The target was a HicB-like antitoxin domain protein from the Terrabacteria group: MKIKALIWQEDDVWCGSVPALPGCHTWASSYEELLEMLADAVQGWLEVASEQQEVTPEKQVIELSL

The starting design was an antibody Fv: VH: QVQLVQSGAEVKKPGSSVKVSCKASGGTLRYYAISWVRQAPGQGLEWMGGIVPRYGRINYAQKFQGRVTITADESTSTAYMELSSLRSEDTAVYYCARSFNHLHPSGAELDVWGQGTLVTVSS VL: AIRMTQSPSSVSASVGDRVTITCRASQGFRMFTAWYQQKPGRAPKLLISTASTLQSGVPSRFSGGGSGRGFTLTISSLQLEDFATYYCQQDYPDVSTFGQGTKVEIK

Here is the predicted structure of the unmutated complex.
């Protein structure tokens, strides 16, 4: 599964954000480090979002492998 | 719903230290940085420093370097800020606040704030 | 050290007025910025993040703009509950900085 990110440089710093995931952004000192940090940030963002699920007797929580 | 609950108000003498706690309830700190922000009476907000509890990464604002110590215990979801060598101008409300920022000890987008802790420094 | 200059430092306005607050940094910005509202005796409340992203539960009359060294908060039609102090913030690598605040007062 792939997700799009916006990346740019500010001074000597590489910045990135993931528009589909509000607030999912980070920065790093190199392009390669930024890519690793963005991937980790996406995973963390999704993990935090999934823990906020509202569960009722009519609805089931399942996990999907993607 | 995540809440940040801070320790109670304190009255301190000049030259002493204060340690304020900030406990997260209803959520995790795993992917968050915790910032400490103070506000003197009638003044603006002042960032003091921050920590990433998961990795123990810390940074301090230059103004407070050498007087402030920020720590965290991820297992109890609690962060701490200690300010030493207190002066009357350190009288302020001290806030903790979180941002989604798992590797950097600073961050904008402080989406949840503690209730604030009044520290009064008087002789 | 990075300084954030917020203008105006105060504004006297009436219900229904349009209010614009500007924040400028002494050095280049990262796109990780925020605007906060604070009422007396309360903790600040995040309104807008990353220049223009409105937080959940914040009225649409609040909007953000700008980039680089300057960014803005606009209240398109001021309401009674909007009388408060507003702060900008930027996140620069390893340091966060607030503007000095703008007090929006009833005329």
């Amino acid at each position: 599964m792939k997700i799009k990110a916006l990346i740019w440089q500010e001074d000597d710093v590489w910045c990135g954000s993931v528009p589909a995931l509000p607030g999912c952004h980070t920065w790093a000192s190199s392009y390669e480090e930024l890519l690793e940090m963005l991937a980790d940030a996406v995973q963390g963002w999704l993990e935090v979002a999934s823990e906020q699920q509202e569960v009722t007797p009519e609805k089931q929580v399942i996990e999907l492998s993607l | 719903q995540v809440q940040l609950v801070q320790s109670g108000a304190e009255v301190k003498k000049p030259g002493s230290s204060v340690k304020v706690s900030c406990k997260a309830s209803g959520g995790t700190l795993r992917y968050y940085a915790i910032s400490w922000v103070r506000q003197a009476p009638g003044q603006g907000l002042e960032w003091m420093g921050g920590i990433v509890p998961r990795y123990g990464r810390i940074n301090y604002a230059q103004k407070f370097q050498g007087r402030v110590t920020i720590t965290a215990d991820e297992s109890t979801s609690t962060a701490y800020m200690e300010l030493s060598s207190l002066r009357s101008e350190d009288t302020a409300v001290y806030y903790c606040a979180r941002s989604f920022n798992h590797l950097h000890p600073s961050g904008a987008e402080l989406d949840v704030w503690g209730q604030g802790t009044l520290v009064t420094v008087s002789s | 050290a990075i300084r954030m200059t917020q203008s105006p430092s105060s504004v006297s306005a009436s219900v229904g007025d349009r209010v614009t607050i500007t924040c400028r940094a002494s050095q280049g910005f990262r796109m990780f910025t925020a605007w906060y509202q604070q009422k007396p005796g309360r903790a600040p409340k995040l309104l807008i993040s990353t220049a223009s992203t409105l937080q959940s539960g914040v009225p649409s009359r609040f909007s953000g703009g700008g980039s680089g060294r300057g960014f803005t908060l606009t209240i398109s039609s001021l309401q009674l509950e909007d009388f408060a102090t507003y702060y900008c913030q930027q996140d620069y690598p390893d340091v966060s900085t607030f503007g000095q605040g703008t007090k929006v007062e009833i005329k």

The site spanned a helical surface of the target, including M37, D40, G44, E47 and V48, and a strand surface bearing W8, H25, T26 and W27. The heavy chain covered the helix and reached H25 and W27, while the light chain lay against the strands. Residues are numbered sequentially along each chain, and those not marked heavy or light belong to the target. Every structure and binding outcome here was computed, and none was measured. Each candidate was compared with the baseline, the best design up to that point.

## Candidate 1

Heavy H104->D was combined with light G28->Q and light R30->H. The histidine had hydrogen-bonded to the backbone of W27 and rested against W27 and M37, while both light residues only grazed E10. Predicted binding was reduced, and the starting design remained the baseline. No reliable pose emerged. Aspartate may have suited the largely nonpolar surroundings poorly, although its effect was not isolated.

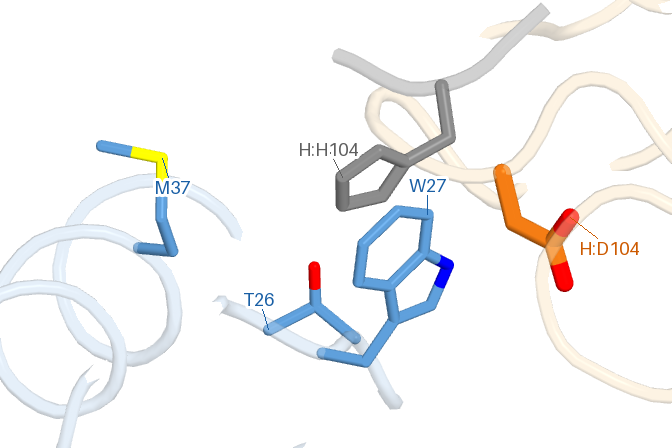
Heavy H104->D near T26, W27 and M37, with the old side chain gray, the new one orange and target residues blue. Throughout, dashed lines are the polar contacts of just the one model drawn; the text goes by what most predictions agree on, which may be fewer bonds.

## Candidate 2

The substitutions were heavy F100->V, light R30->Q and light F32->L. Heavy F100 had contacted C24, G44 and W45, light R30 had brushed E10, and light F32 had covered W8, H25, T26 and W27. Predicted binding was essentially unchanged, so the baseline stood. The valine made no steady contact, the leucine kept only W27, and heavy Y31 lost its hydrogen bond to E47. A backbone hydrogen bond from light Q30 to E10 and a salt bridge between heavy R54 and D40 may have compensated.

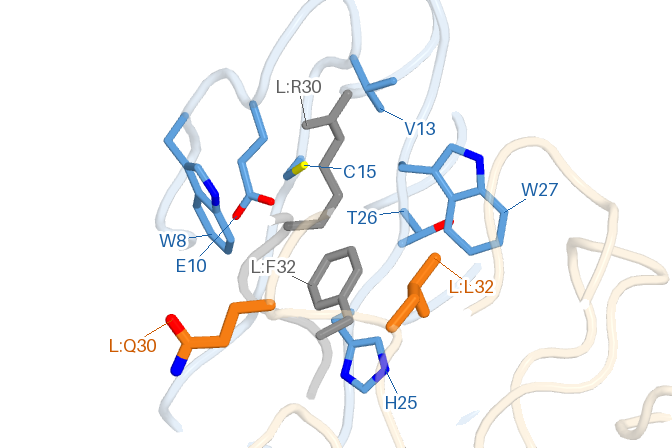
Light F32->L and R30->Q, with W8, E10, H25 and W27 among the target residues.

## Candidate 3

Heavy L103->Y replaced a CDR-H3 leucine that lay against M37. Predicted binding improved, and this candidate became the baseline. The tyrosine kept the same partner. Aromatic rings pair well with methionine, so a broader contact with M37 was a plausible explanation.

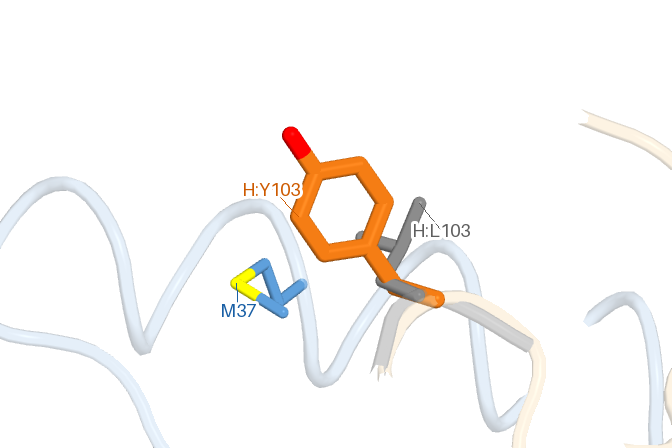
Heavy L103->Y beside M37.

## Candidate 4

Heavy G27->S accompanied light R30->N and light M31->R. The glycine had no steady contact, light R30 skimmed E10, and the methionine lay across V13, C15 and W27. The candidate was expected to be a weaker binder and was set aside. Light N30 still skimmed E10, but light R31 only grazed E10 and C15, and light F32 lost W8. Placing a charge on this hydrophobic patch probably contributed.

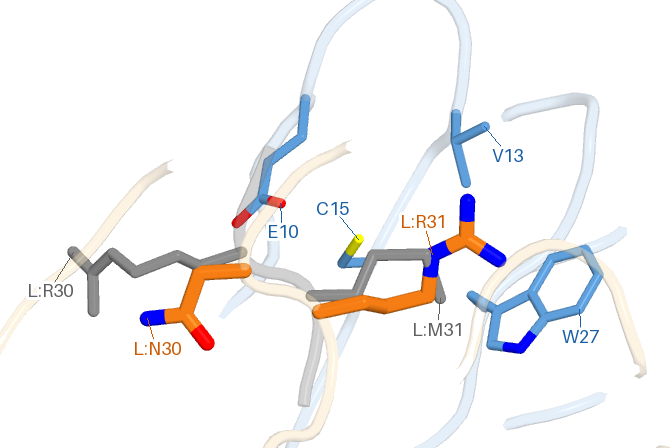
Light M31->R and R30->N near E10, V13, C15 and W27.

## Candidate 5

Heavy G27->K altered the same non-contacting glycine, and light F29->I replaced a ring resting on E10. Predicted binding fell sharply, leaving the baseline in place. The pose shifted: the lysine formed a salt bridge with E51, but the isoleucine made no steady contact, light M31 left V13 and W27, and light F32 left W8. The new charge pair apparently could not offset the disturbed CDR-L1 packing.

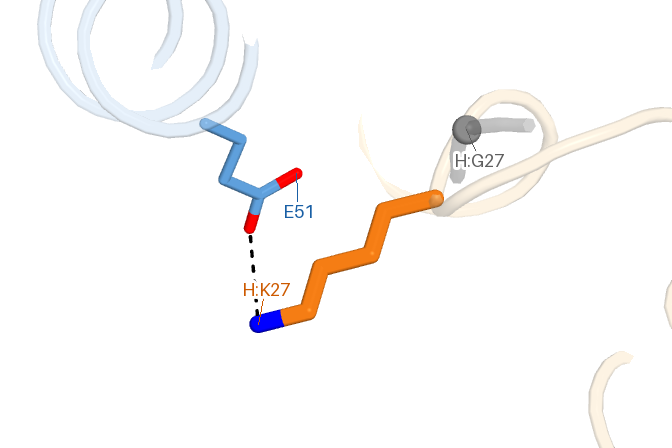
Heavy G27->K near E51, with the old binder overlaid on the new pose.

## Candidate 6

Heavy H104->T and heavy E109->S changed the residues that hydrogen-bonded to the W27 backbone and to H25, respectively. A much weaker binder was predicted, and neither substitution was kept. The complex could not be modelled with confidence. Both replacements were polar but short, and may have failed to reach those partners.

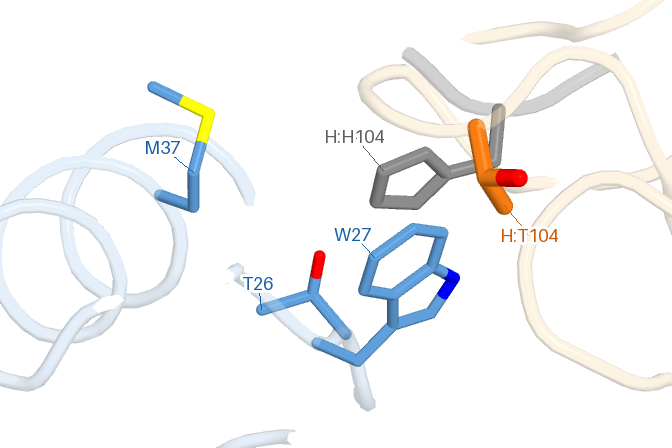
Heavy H104->T near T26, W27 and M37.

## Candidate 7

Heavy E109->L removed the carboxylate bonded to H25, while light F32->H replaced the ring covering W8 and H25 through W27. Predicted binding was greatly reduced, and the baseline was retained. The leucine touched H25 but could not hydrogen-bond to it. Light H32 did form such a bond, yet gave up the other strand contacts, suggesting that it was a poor exchange for broad packing and an acidic partner.

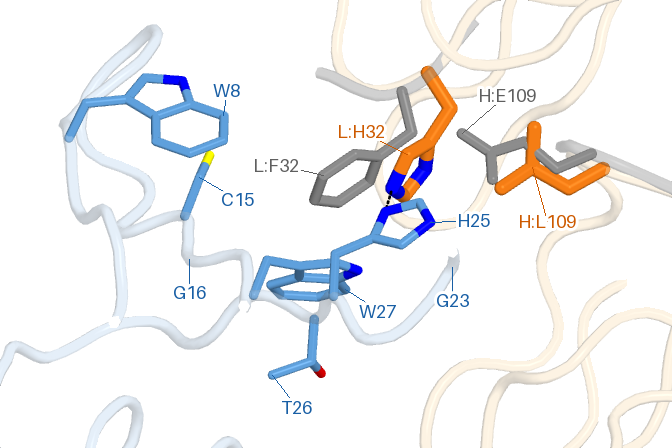
Light F32->H and heavy E109->L, with W8, H25, T26 and W27 among the target residues.

## Candidate 8

Light D94->I changed a CDR-L3 aspartate lying against W27. This candidate was expected to bind more weakly and was dropped. Despite being hydrophobic, the isoleucine made only glancing contact with W27, and light M31 lost V13. The branched side chain may have fitted the loop less well.

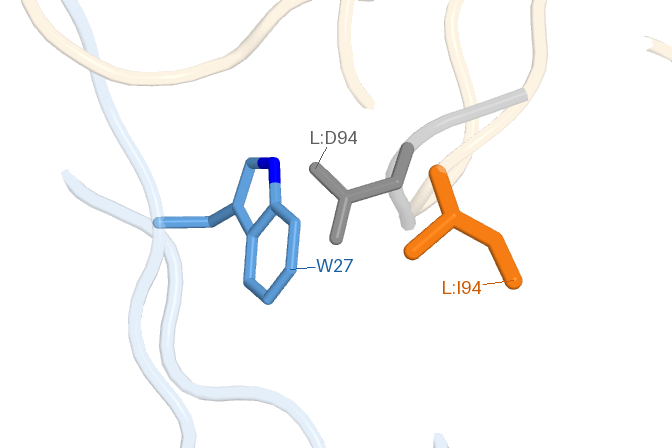
Light D94->I beside W27.

## Candidate 9

Heavy F100->N was paired with light F32->L. The heavy-chain ring had contacted C24, A41, G44 and W45, and the light-chain ring the strand surface. Predicted binding dropped steeply, so the baseline held. No dependable pose was obtained. Because light L32 had been tolerated in candidate 2, the polar asparagine in a nonpolar site was the likelier cause, although the backgrounds differed.

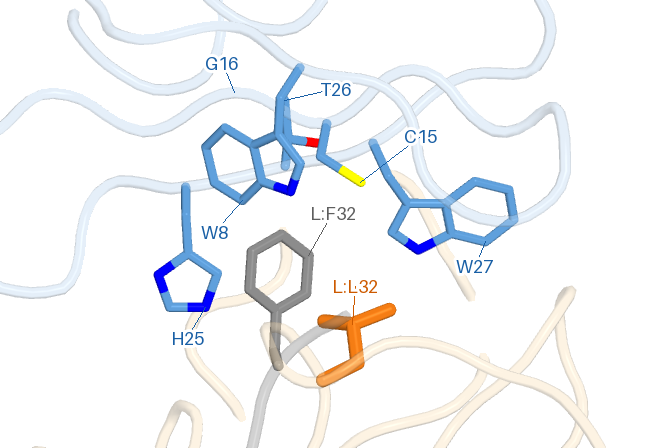
Light F32->L, with W8, C15, H25 and W27 among the target residues.

## Candidate 10

Heavy F100->V and light F32->R replaced the same two rings, and light P93->L changed a proline touching W27. The prediction was for a far weaker binder, which was discarded. Its pose was too uncertain to interpret. Heavy V100 had been tolerated in candidate 2, which cast suspicion on the light-chain changes, particularly the charge introduced against the strands.

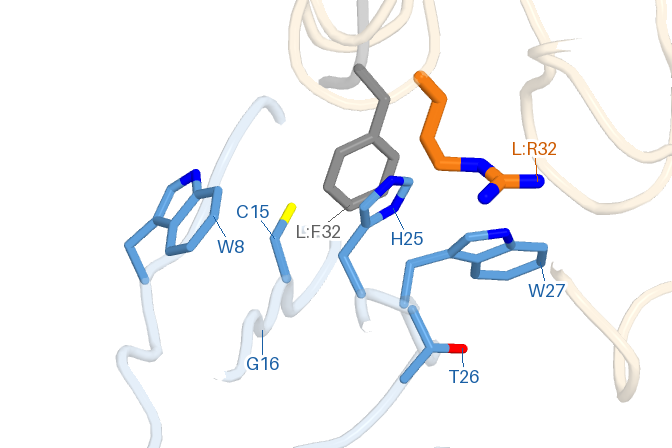
Light F32->R, with W8, C15, H25 and W27 among the target residues.

## Candidate 11

Heavy G27->S, at a position without steady contact, was combined with heavy F100->P, at the ring facing G44 and W45. Predicted binding was again much reduced, and the baseline stayed. No reliable pose was found. Proline may have distorted CDR-H3 as well as removing the ring, but the serine's role could not be separated.

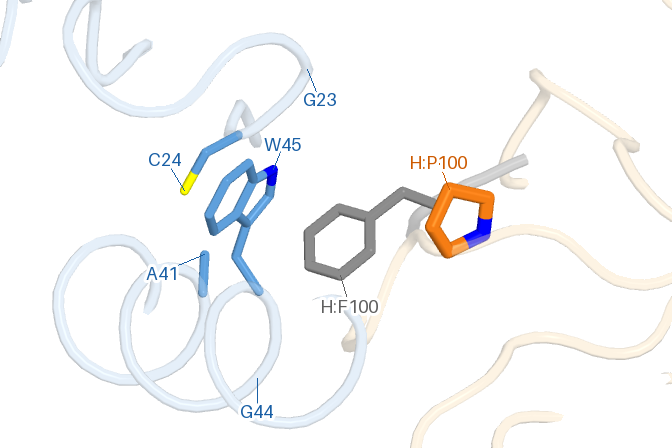
Heavy F100->P near G23, C24, A41, G44 and W45.

## Candidate 12

Light P93->I alone replaced the proline against W27. Predicted binding remained about the same, and the substitution was not adopted. The isoleucine kept W27 and reached V13, while heavy E109 lost its hydrogen bond to H25. These effects may have cancelled.

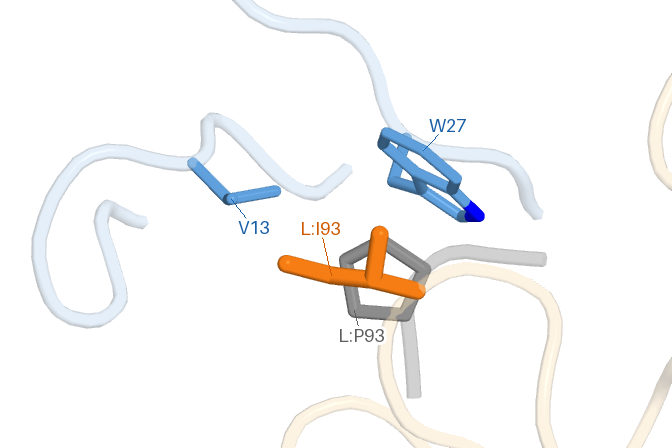
Light P93->I near V13 and W27.

## Candidate 13

Light M31->F replaced the methionine on V13, C15 and W27, and light P93->V the proline on W27. The candidate was expected to be a stronger binder and became the baseline. The valine retained W27, while light F31 contacted W8 and H25. Light F29 gained C15 and W27, and the backbones of light R30 and F31 hydrogen-bonded to E10, although light F32 lost W8. A better-seated CDR-L1 was a plausible reason, but neither substitution could be credited alone.

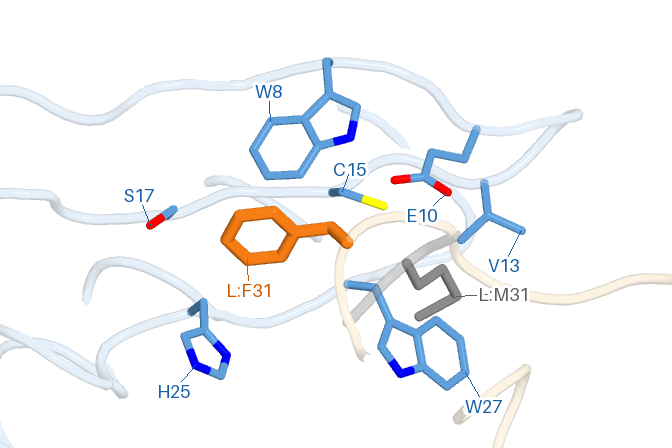
Light M31->F, with W8, E10, V13, C15, H25 and W27 among the target residues.

## Candidate 14

Heavy A33->S and heavy I58->T altered positions without steady target contact, while heavy E109->D shortened the acid bonded to H25. Predicted binding improved, and all three were carried forward. The aspartate kept its hydrogen bond, and the serine and threonine stayed clear of the target. Light F32 regained W8 and light Y92 hydrogen-bonded to D11, while light F31 lost H25. The gain may have been indirect, and the contacts did not reveal which substitution produced it.

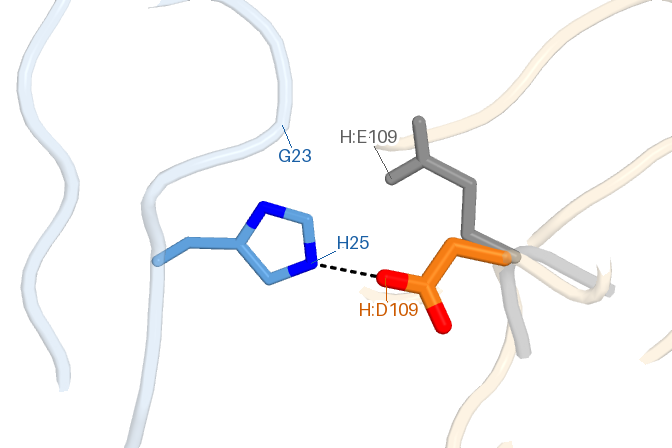
Heavy E109->D near G23 and H25.

## Candidate 15

The substitutions were heavy H104->D, light T50->M and light V93->I. The histidine had engaged M37 and W27, including its backbone, the threonine had touched H25, and the valine W27. Predicted binding was sharply reduced, and the baseline was kept. Both light-chain replacements retained their partners. Heavy D104 hydrogen-bonded to W27 but lost M37, heavy D109 lost its bond to H25, and CDR-L1 packing thinned. As in candidate 1, the aspartate was a plausible but unisolated cause.

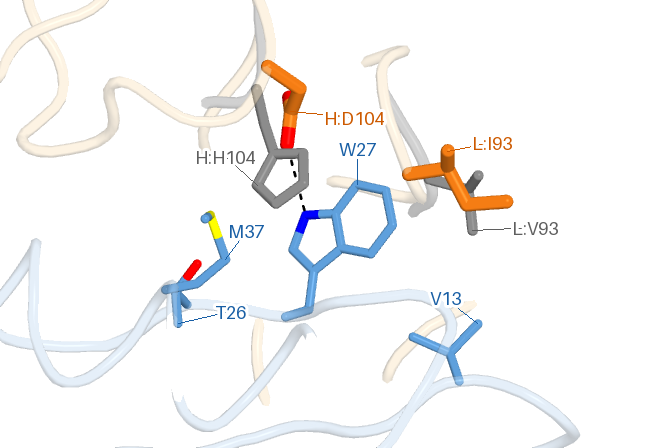
Heavy H104->D and light V93->I near V13, T26, W27 and M37.

## What the predictions favored

Candidate 14 was the best design overall, carrying heavy A33->S, I58->T, L103->Y and E109->D with light M31->F and P93->V. Its predicted binding was far better than that of the starting design, and its interface was modelled with moderate confidence.

The final sequence was: VH: QVQLVQSGAEVKKPGSSVKVSCKASGGTLRYYSISWVRQAPGQGLEWMGGIVPRYGRTNYAQKFQGRVTITADESTSTAYMELSSLRSEDTAVYYCARSFNHYHPSGADLDVWGQGTLVTVSS VL: AIRMTQSPSSVSASVGDRVTITCRASQGFRFFTAWYQQKPGRAPKLLISTASTLQSGVPSRFSGGGSGRGFTLTISSLQLEDFATYYCQQDYVDVSTFGQGTKVEIK

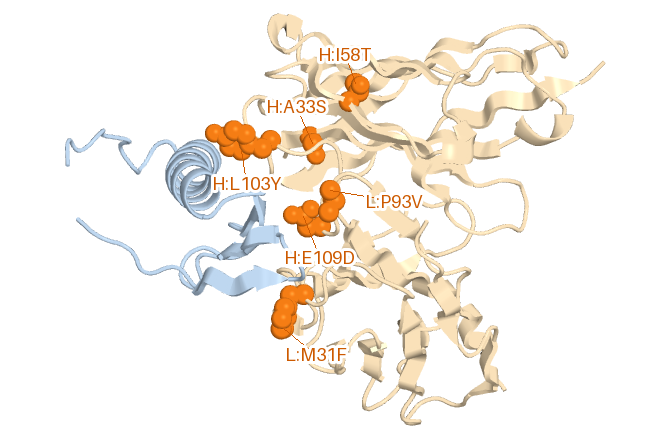
The final complex, with the target pale blue, the binder pale orange and side chains differing from the start as orange spheres.

On the helix, the predictions favored tyrosine over leucine at heavy 103 against M37, the only improvement traced to a single substitution. The best design also kept heavy F100 against G44 and W45, with hydrogen bonds from heavy Y31 to E47 and heavy H102 to D40. On the strands, the predictions favored aromatic residues at light 29, 31 and 32 over W8, V13, C15 and W27, with a compact nonpolar residue at light 93 and aspartate rather than isoleucine at light 94. Between these surfaces, they favored histidine at heavy 104 for the W27 backbone and an acid at heavy 109 for H25.

The changes to avoid, mostly inferred from combined substitutions, were arginine at light 31 or 32, histidine at light 32, isoleucine at light 29, asparagine or proline at heavy 100, and loss of heavy H104 or the acid at heavy 109. Smaller hydrophobic residues at heavy 100 and light 32 were tolerated once, but new polar contacts generally did not rescue predicted binding when packing on the strands was lost.